The target was a DUF2383 domain-containing protein from Bacteroidota.

Target sequence: METRTVNAEVLNDLIQINNDRVVGYEKAIEELSVEDSDLKDLFVRMIRESHRHKMALATEVQALGEDVETGTTNSGKIYRAWMDVKAVFSGHDRKTVLSNCEFGEDAAQKAYKMALEEDDLSANLKDLITAQKAELRVSHDEIKALRDSL

Starting minibinder sequence: MKIKKIEKLLKKLEKLIKKGKEVDSEDLIDMLLDFGMIVEEFPGIPPPITLVTANPDGTYSFKIQVEGKTLETYEEVYNYVKKLYEKEKAKQ

A model of the two together, with the target as the first chain:
């Protein structure tokens, strides 16, 4: 497989992962009780973060001369593995909501780690993905700290 | 290399077996994604379906559906991955 095709596949997998992250936080917002409405601004920030990441990733796919994937038809190995695992919100209490969010954040960290293990990843894409992983790690730690305080 | 990846996952599962209910979400999803990636390298095996539940006590439960089996413990995952390991070693 050509290097630019491999690089685009990795980027498209991360785009789809960020799409799923947006959906996950949108669902979490819908399930918030009045007592937990303080979490809404945080979850909106997480959604905005993923949109920024998707835009940057899509720009790089286009720069490679490849198509930005918006569906699952030609998913790469990272997103296929991601799709095999489903987290189920089992309750509406604050700790359960945050636990499911933390699970999603852990999965995103692993997916970005897998992306960085691609040997053919160009240096500029490696830098982009590393920077996004670091931002997502901050978001992960915010969720975990809130969950752990309960 | 497929064999090295399987060996690494088996070592990881040994640690998770010892931890039991102390396994956190990061270690669990790390294992589950490695498991999925390994299963994909066996073309005769359909993709697994995995459900993960966060329990109210902060622990995690999972169910992996693969090849008509349901794996619900780290020992069961280890035994399944061990069978893949033996199958792959037999090719050499």
């Amino acid at each position: 497989m050509e290097t630019r095709t491999v690089n685009a596949e990795v980027l498209n997998d991360l785009i789809q992962i960020n799409n799923d992250r947006v959906v996950g936080y949108e669902k979490a917002i819908e399930e918030l009780s009045v007592e937990d409405s303080d979490l809404k601004d945080l979850f909106v920030r997480m959604i905005r973060e993923s949109h920024r990441h998707k835009m940057a990733l899509a720009t790089e796919v286009q720069a490679l001369g490849e198509d930005v994937e918006t569906g699952t038809t030609n998913s790469g190995k990272i997103y296929r593995a991601w799709m095999d695992v489903k987290a189920v919100f089992s309750g509406h209490d604050r700790k359960t909501v945050l636990s499911n969010c933390e699970f999603g954040e852990d999965a995103a960290q692993k997916a970005y780690k897998m992306a960085l293990e691609e040997d053919d990843l160009s240096a500029n894409l490696k830098d982009l993905i590393t920077a996004q992983k670091a931002e997502l790690r901050v978001s992960h730690d915010e969720i975990k700290a809130l969950r752990d305080s309960l | 290399m497929k064999i090295k990846k399987i060996e690494k996952l088996l070592k990881k599962l040994e640690k998770l077996i010892k931890k039991g209910k102390e396994v956190d979400s990061e270690d669990l999803i790390d294992m589950l994604l490695d498991f999925g990636m390994i299963v994909e390298e066996f073309p005769g095996i359909p993709p697994p379906i995995t459900l993960v539940t966060a329990n109210p006590d902060g622990t995690y439960s999972f169910k992996i559906q693969v090849e008509g089996k349901t794996l619900e413990t780290y020992e069961e995952v280890y035994n399944y991955v061990k069978k893949l390991y033996e199958k792959e070693k037999a090719k050499q």

All structures and changes in binding described here were predicted, and none was measured.

## Round 1: I29V and L51E

Binder Ile29, in helix 2, lay against target Val85, Phe103, Asp106 and Ala107, while binder Leu51, in strand 1, touched target Lys86 and Val88. Following I29V and L51E, the complex was predicted to be more stable than the starting one, and this variant became the reference.

Val29 exchanged target Val85 for Trp82 and Lys110, and Glu51 kept only Val88. Binder Leu28 and Leu32 both gained contact with target Phe103. The helix may have settled more favorably, but neither swap could be credited alone.

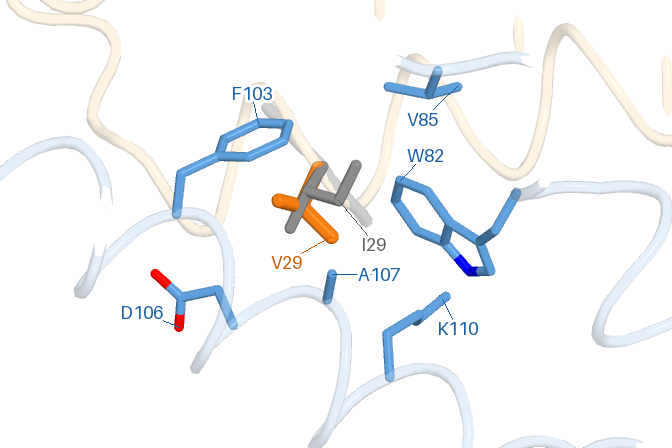
I29V, with the old side chain in gray, the new one in orange, and target Trp82, Val85, Phe103, Asp106, Ala107 and Lys110 in blue. Each close-up shows one of several predicted models, with close polar atoms joined by dashes; only those that persist from model to model count as bonds in the text.

## Round 2: L32Q

Binder Leu32, in helix 2, rested on target Phe103. Predicted affinity for L32Q was sharply down from the reference, and the swap was dropped. Gln32 lost that contact and only grazed target Val85, suggesting that a polar amide suited this hydrophobic patch poorly.

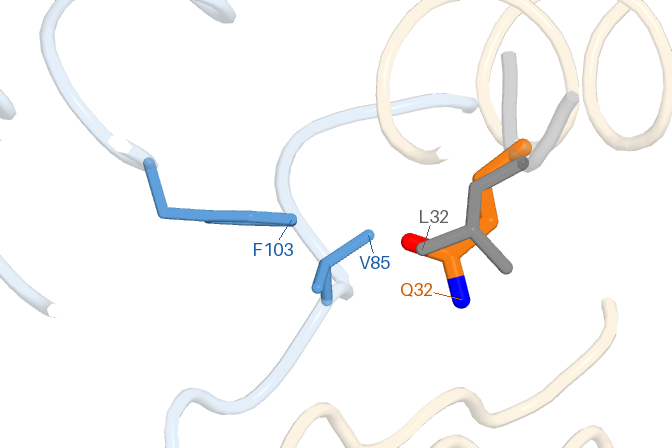
L32Q beside target Val85 and Phe103.

## Round 3: E40Q

Binder Glu40, in helix 2, formed a salt bridge with target Arg80. The E40Q variant was predicted to engage the target more strongly than the reference did, and replaced it.

Gln40 packed against target Lys77 and Arg80, hydrogen-bonding to Arg80 and to the Lys77 backbone. Unlike a carboxylate, an amide can both donate and accept hydrogen bonds, which probably outweighed the lost charge pair.

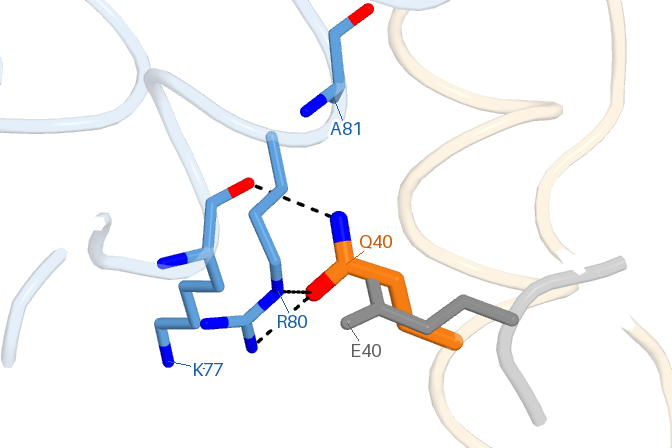
E40Q with target Lys77, Arg80 and Ala81.

## Round 4: Q40D

Binder Gln40 now linked target Lys77 and Arg80. With Q40D in place, the modelled binder underperformed the reference, so glutamine stayed. Asp40 restored a salt bridge to Arg80 but lost the packing and the bond to the Lys77 backbone. Reaching both residues apparently mattered more than complementing the charge.

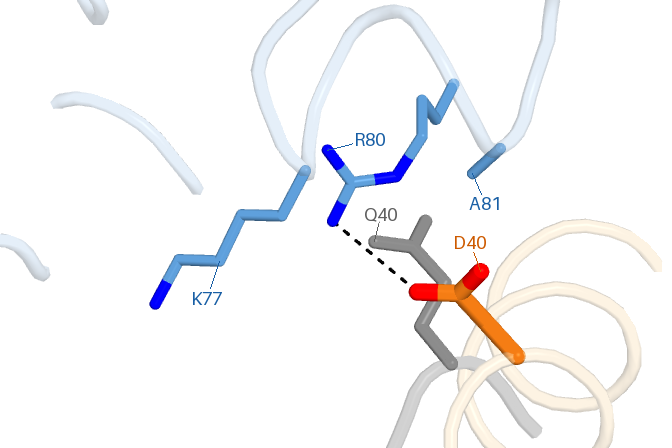
Q40D with target Lys77, Arg80 and Ala81.

## Round 5: T50V

Binder Thr50, in strand 1, paired its backbone with those of target Asp84 and Lys86 and touched Val85. Under T50V, predicted binding was worse than for the reference, and threonine was retained. Val50, which has a methyl in place of the hydroxyl, made the same contacts, so these did not explain the loss.

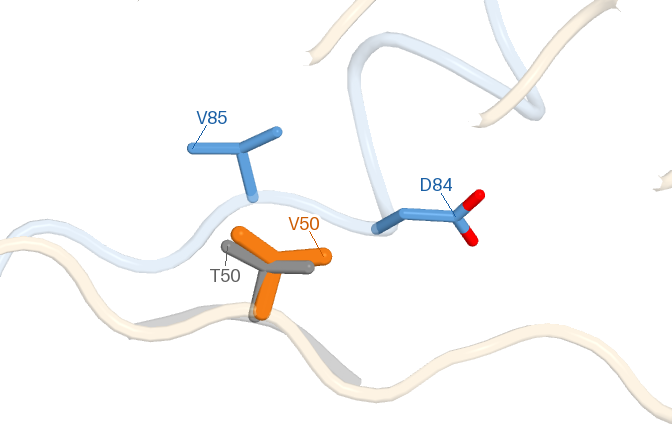
T50V beside target Asp84 and Val85.

## Round 6: V29I

In the reference, binder Val29 touched target Phe103, Asp106 and Ala107. Following the reversion V29I, the computed complex was about equally stable, and valine stayed. Ile29 met the same residues, so the site seemed to accept either branched side chain. This hinted that the gain in round 1 owed little to I29V alone.

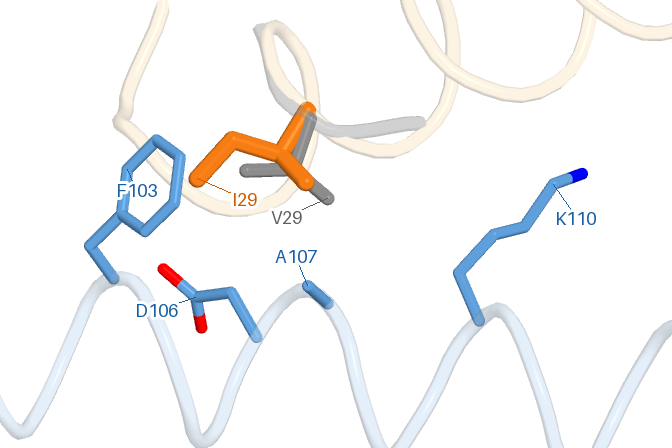
V29I among target Phe103, Asp106, Ala107 and Lys110.

## Round 7: Q40F

This swap returned to binder Gln40 and its hydrogen bonds with target Lys77 and Arg80. For Q40F, predicted affinity was down, leaving the reference unchanged. Phe40 leaned on Arg80 but made neither bond, and aromatic packing seemed an inadequate substitute.

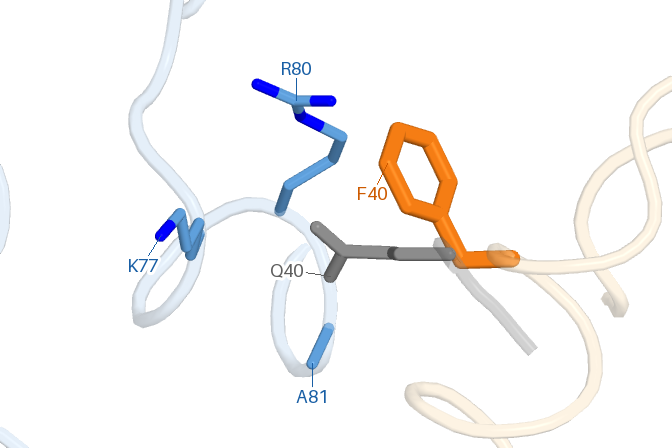
Q40F with target Lys77, Arg80 and Ala81.

## Round 8: L32Y and A54Y

In the reference, binder Leu32 touched target Val85, and binder Ala54, in strand 1, touched target Phe89. The variant carrying L32Y and A54Y was predicted to engage the target far less strongly, and was discarded.

Both tyrosines kept those contacts, and Tyr54 added target Ser99. However, binder Met37 lost target Ala81, and binder Gln40 lost target Lys77. The added bulk may have displaced that end of helix 2, although the effects of the two swaps could not be separated.

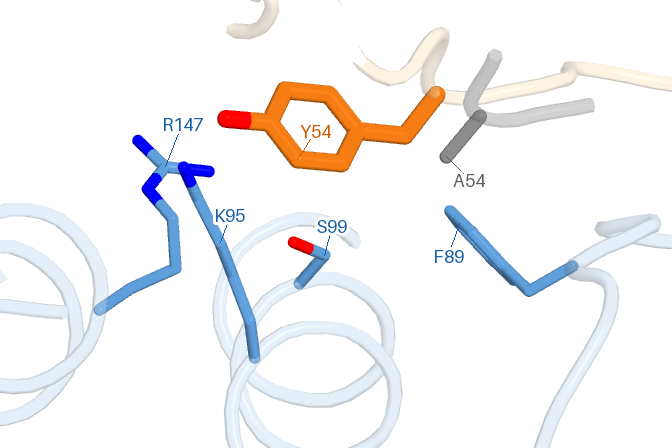
A54Y among target Phe89, Lys95, Ser99 and Arg147.

## Round 9: M37D

Binder Met37, in helix 2, packed against target Lys77, Ala81 and Met114. With M37D in place, the binder fell far short of the reference in the prediction, so methionine was kept. Asp37 reached only Met114. The short, charged side chain probably left this largely nonpolar site underfilled and was costly to remove from water.

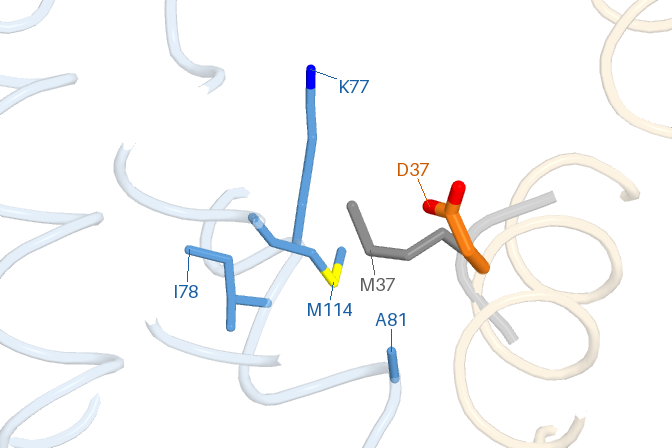
M37D among target Lys77, Ile78, Ala81 and Met114.

## Round 10: D30M

Binder Asp30, in helix 2, lay against target Lys110 and formed a salt bridge with it. Under D30M, computed binding was far worse, and the reference stood.

Met30 still touched the lysine but could not pair with its charge, the likeliest cause of the decline. The salt bridge from binder Glu26 to target Arg137 also disappeared, though that had accompanied the gain in round 1 as well.

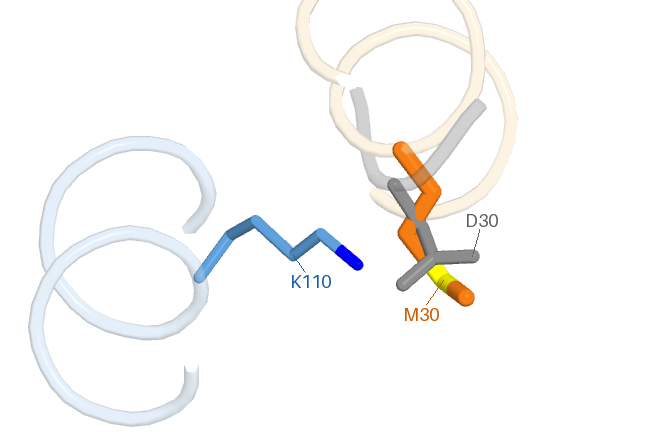
D30M beside target Lys110.

## Round 11: T50D

Binder Thr50 still touched target Val85 and shared backbone hydrogen bonds with Asp84 and Lys86. Following T50D, the complex was predicted to be about as stable as the reference, and the swap was not adopted. Asp50 preserved all these contacts. Together with T50V, this suggested a preference for a polar side chain, for reasons the contacts did not reveal.

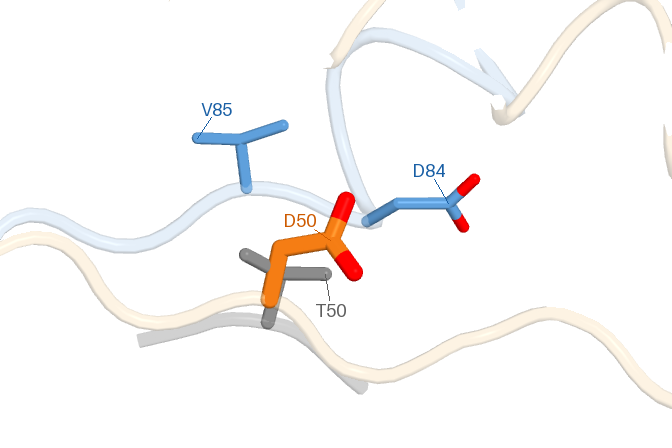
T50D beside target Asp84 and Val85.

## Round 12: L33F

Binder Leu33, in helix 2, contacted target Ala81, Lys110 and Met114. Predicted affinity for L33F was up on the reference, and the swap was carried forward.

Phe33 kept those partners and added target Ile78, Trp82, Ala107 and Ala111, while binder Val29 also reached Trp82. The larger ring probably filled a hydrophobic pocket between target helices that leucine had only partly occupied.

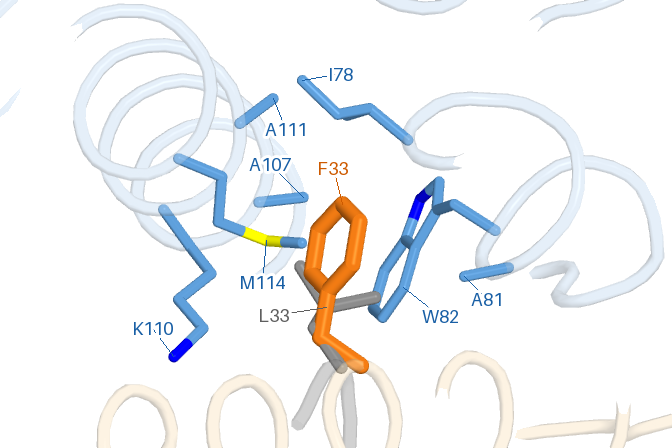
L33F among target Ile78, Ala81, Trp82, Ala107, Lys110, Ala111 and Met114.

## Round 13: E51K

Binder Glu51 now lay against target Lys86 and Val88. The E51K variant was predicted to engage the target about as strongly as the reference did, and glutamate stayed. Lys51 touched only Val88. Tolerance of this reversal implied that the sign of the charge mattered little here.

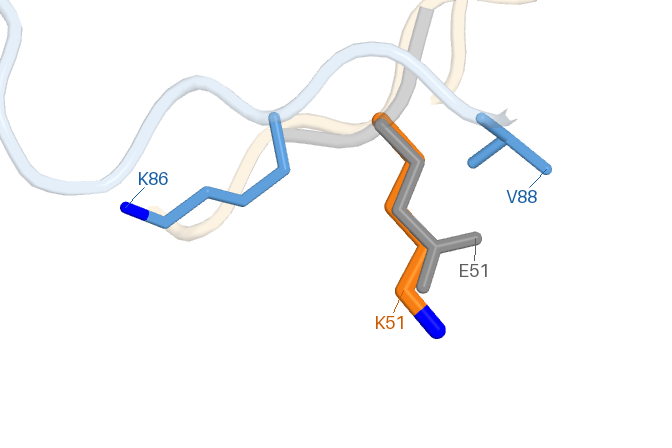
E51K beside target Lys86 and Val88.

## Round 14: S25R and E26N

In helix 2, binder Ser25 touched target Glu102 and hydrogen-bonded to Asp106. Binder Glu26 bonded to the same aspartate through its backbone, despite their like charges. With S25R and E26N in place, the modelled binder greatly underperformed the reference, and both swaps were dropped.

Arg25 formed salt bridges with target Glu102 and Asp106, and Asn26 kept the backbone bond without the repulsion, so the local contacts did not explain the result. Farther away, binder Phe33 lost target Ile78, and binder Gly58 lost its backbone bond to target Arg147. The binder may have shifted, but neither swap could be blamed individually.

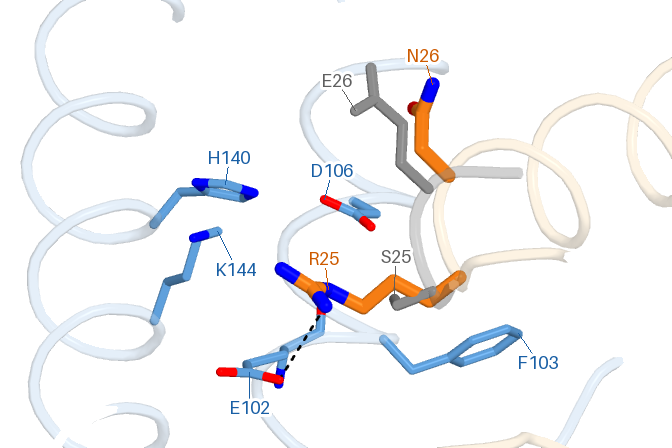
S25R and E26N with target Glu102, Phe103, Asp106, His140 and Lys144.

## Round 15: I49P

Binder Ile49, in strand 1, only brushed target Asp84. Under I49P, predicted binding was essentially unaffected, and the reference was retained. Pro49 made similarly marginal contact, consistent with a position that contributed little to the interface.

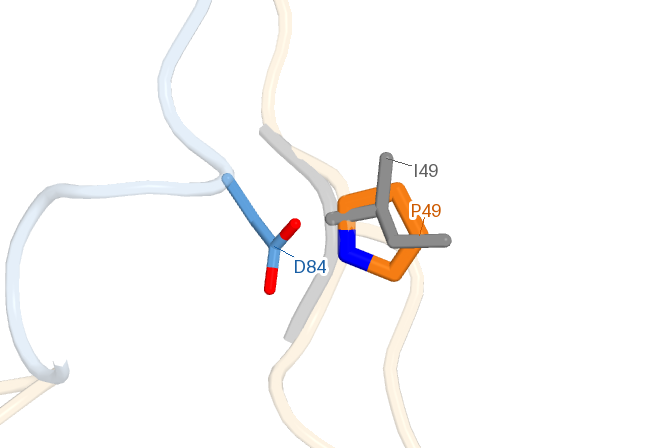
I49P beside target Asp84.

## Round 16: L28W

Binder Leu28, in helix 2, rested on target Phe103. Following L28W, the computed complex was less stable than the reference, and leucine was kept. Trp28 still met Phe103, and binder Glu26 regained its salt bridge with target Arg137. However, binder Val29 lost target Lys110 and binder Leu32 lost target Trp82, suggesting that the bulky indole disturbed neighboring packing.

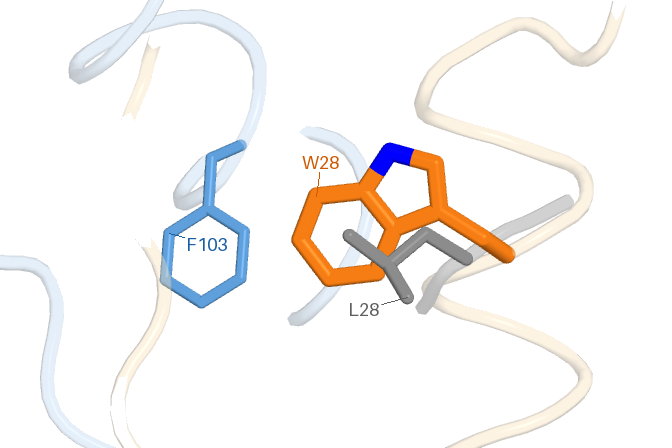
L28W beside target Phe103.

## Final design and target preferences

The best design was the reference from round 12, carrying I29V, L33F, E40Q and L51E. It was predicted to bind far better than the starting design, with a confidently modelled interface.

Final sequence: MKIKKIEKLLKKLEKLIKKGKEVDSEDLVDMLFDFGMIVQEFPGIPPPITEVTANPDGTYSFKIQVEGKTLETYEEVYNYVKKLYEKEKAKQ

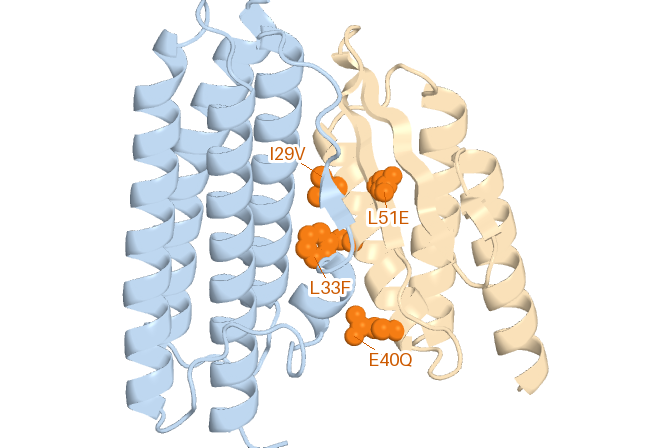
The final complex, with the target in pale blue, the binder in pale orange and the side chains that differ from the start as orange spheres.

The predictions favored a binder helix presenting a hydrophobic face to the target surface around Ala81, Trp82, Phe103 and Met114. On the binder, this meant leucines at 28 and 32, valine or isoleucine at 29, phenylalanine at 33 and methionine at 37. Polar contacts bordered that face: binder Asp30 and Asp34 paired with target Lys110, binder Ser25 bonded to target Asp106, and the neutral amide of binder Gln40 linked target Lys77 and Arg80. Alongside, binder residues 50 and 52 paired with the target backbone at Asp84, Lys86 and Val88, with threonine or aspartate accepted at binder position 50 and either charge at 51.

The predictions disfavored glutamine at binder position 32, aspartate at 37, loss of the acid at 30, valine at 50, and acids or phenylalanine at 40. Extra bulk helped in the pocket around position 33, but was disfavored as tryptophan at 28 and in the paired swaps L32Y with A54Y and S25R with E26N.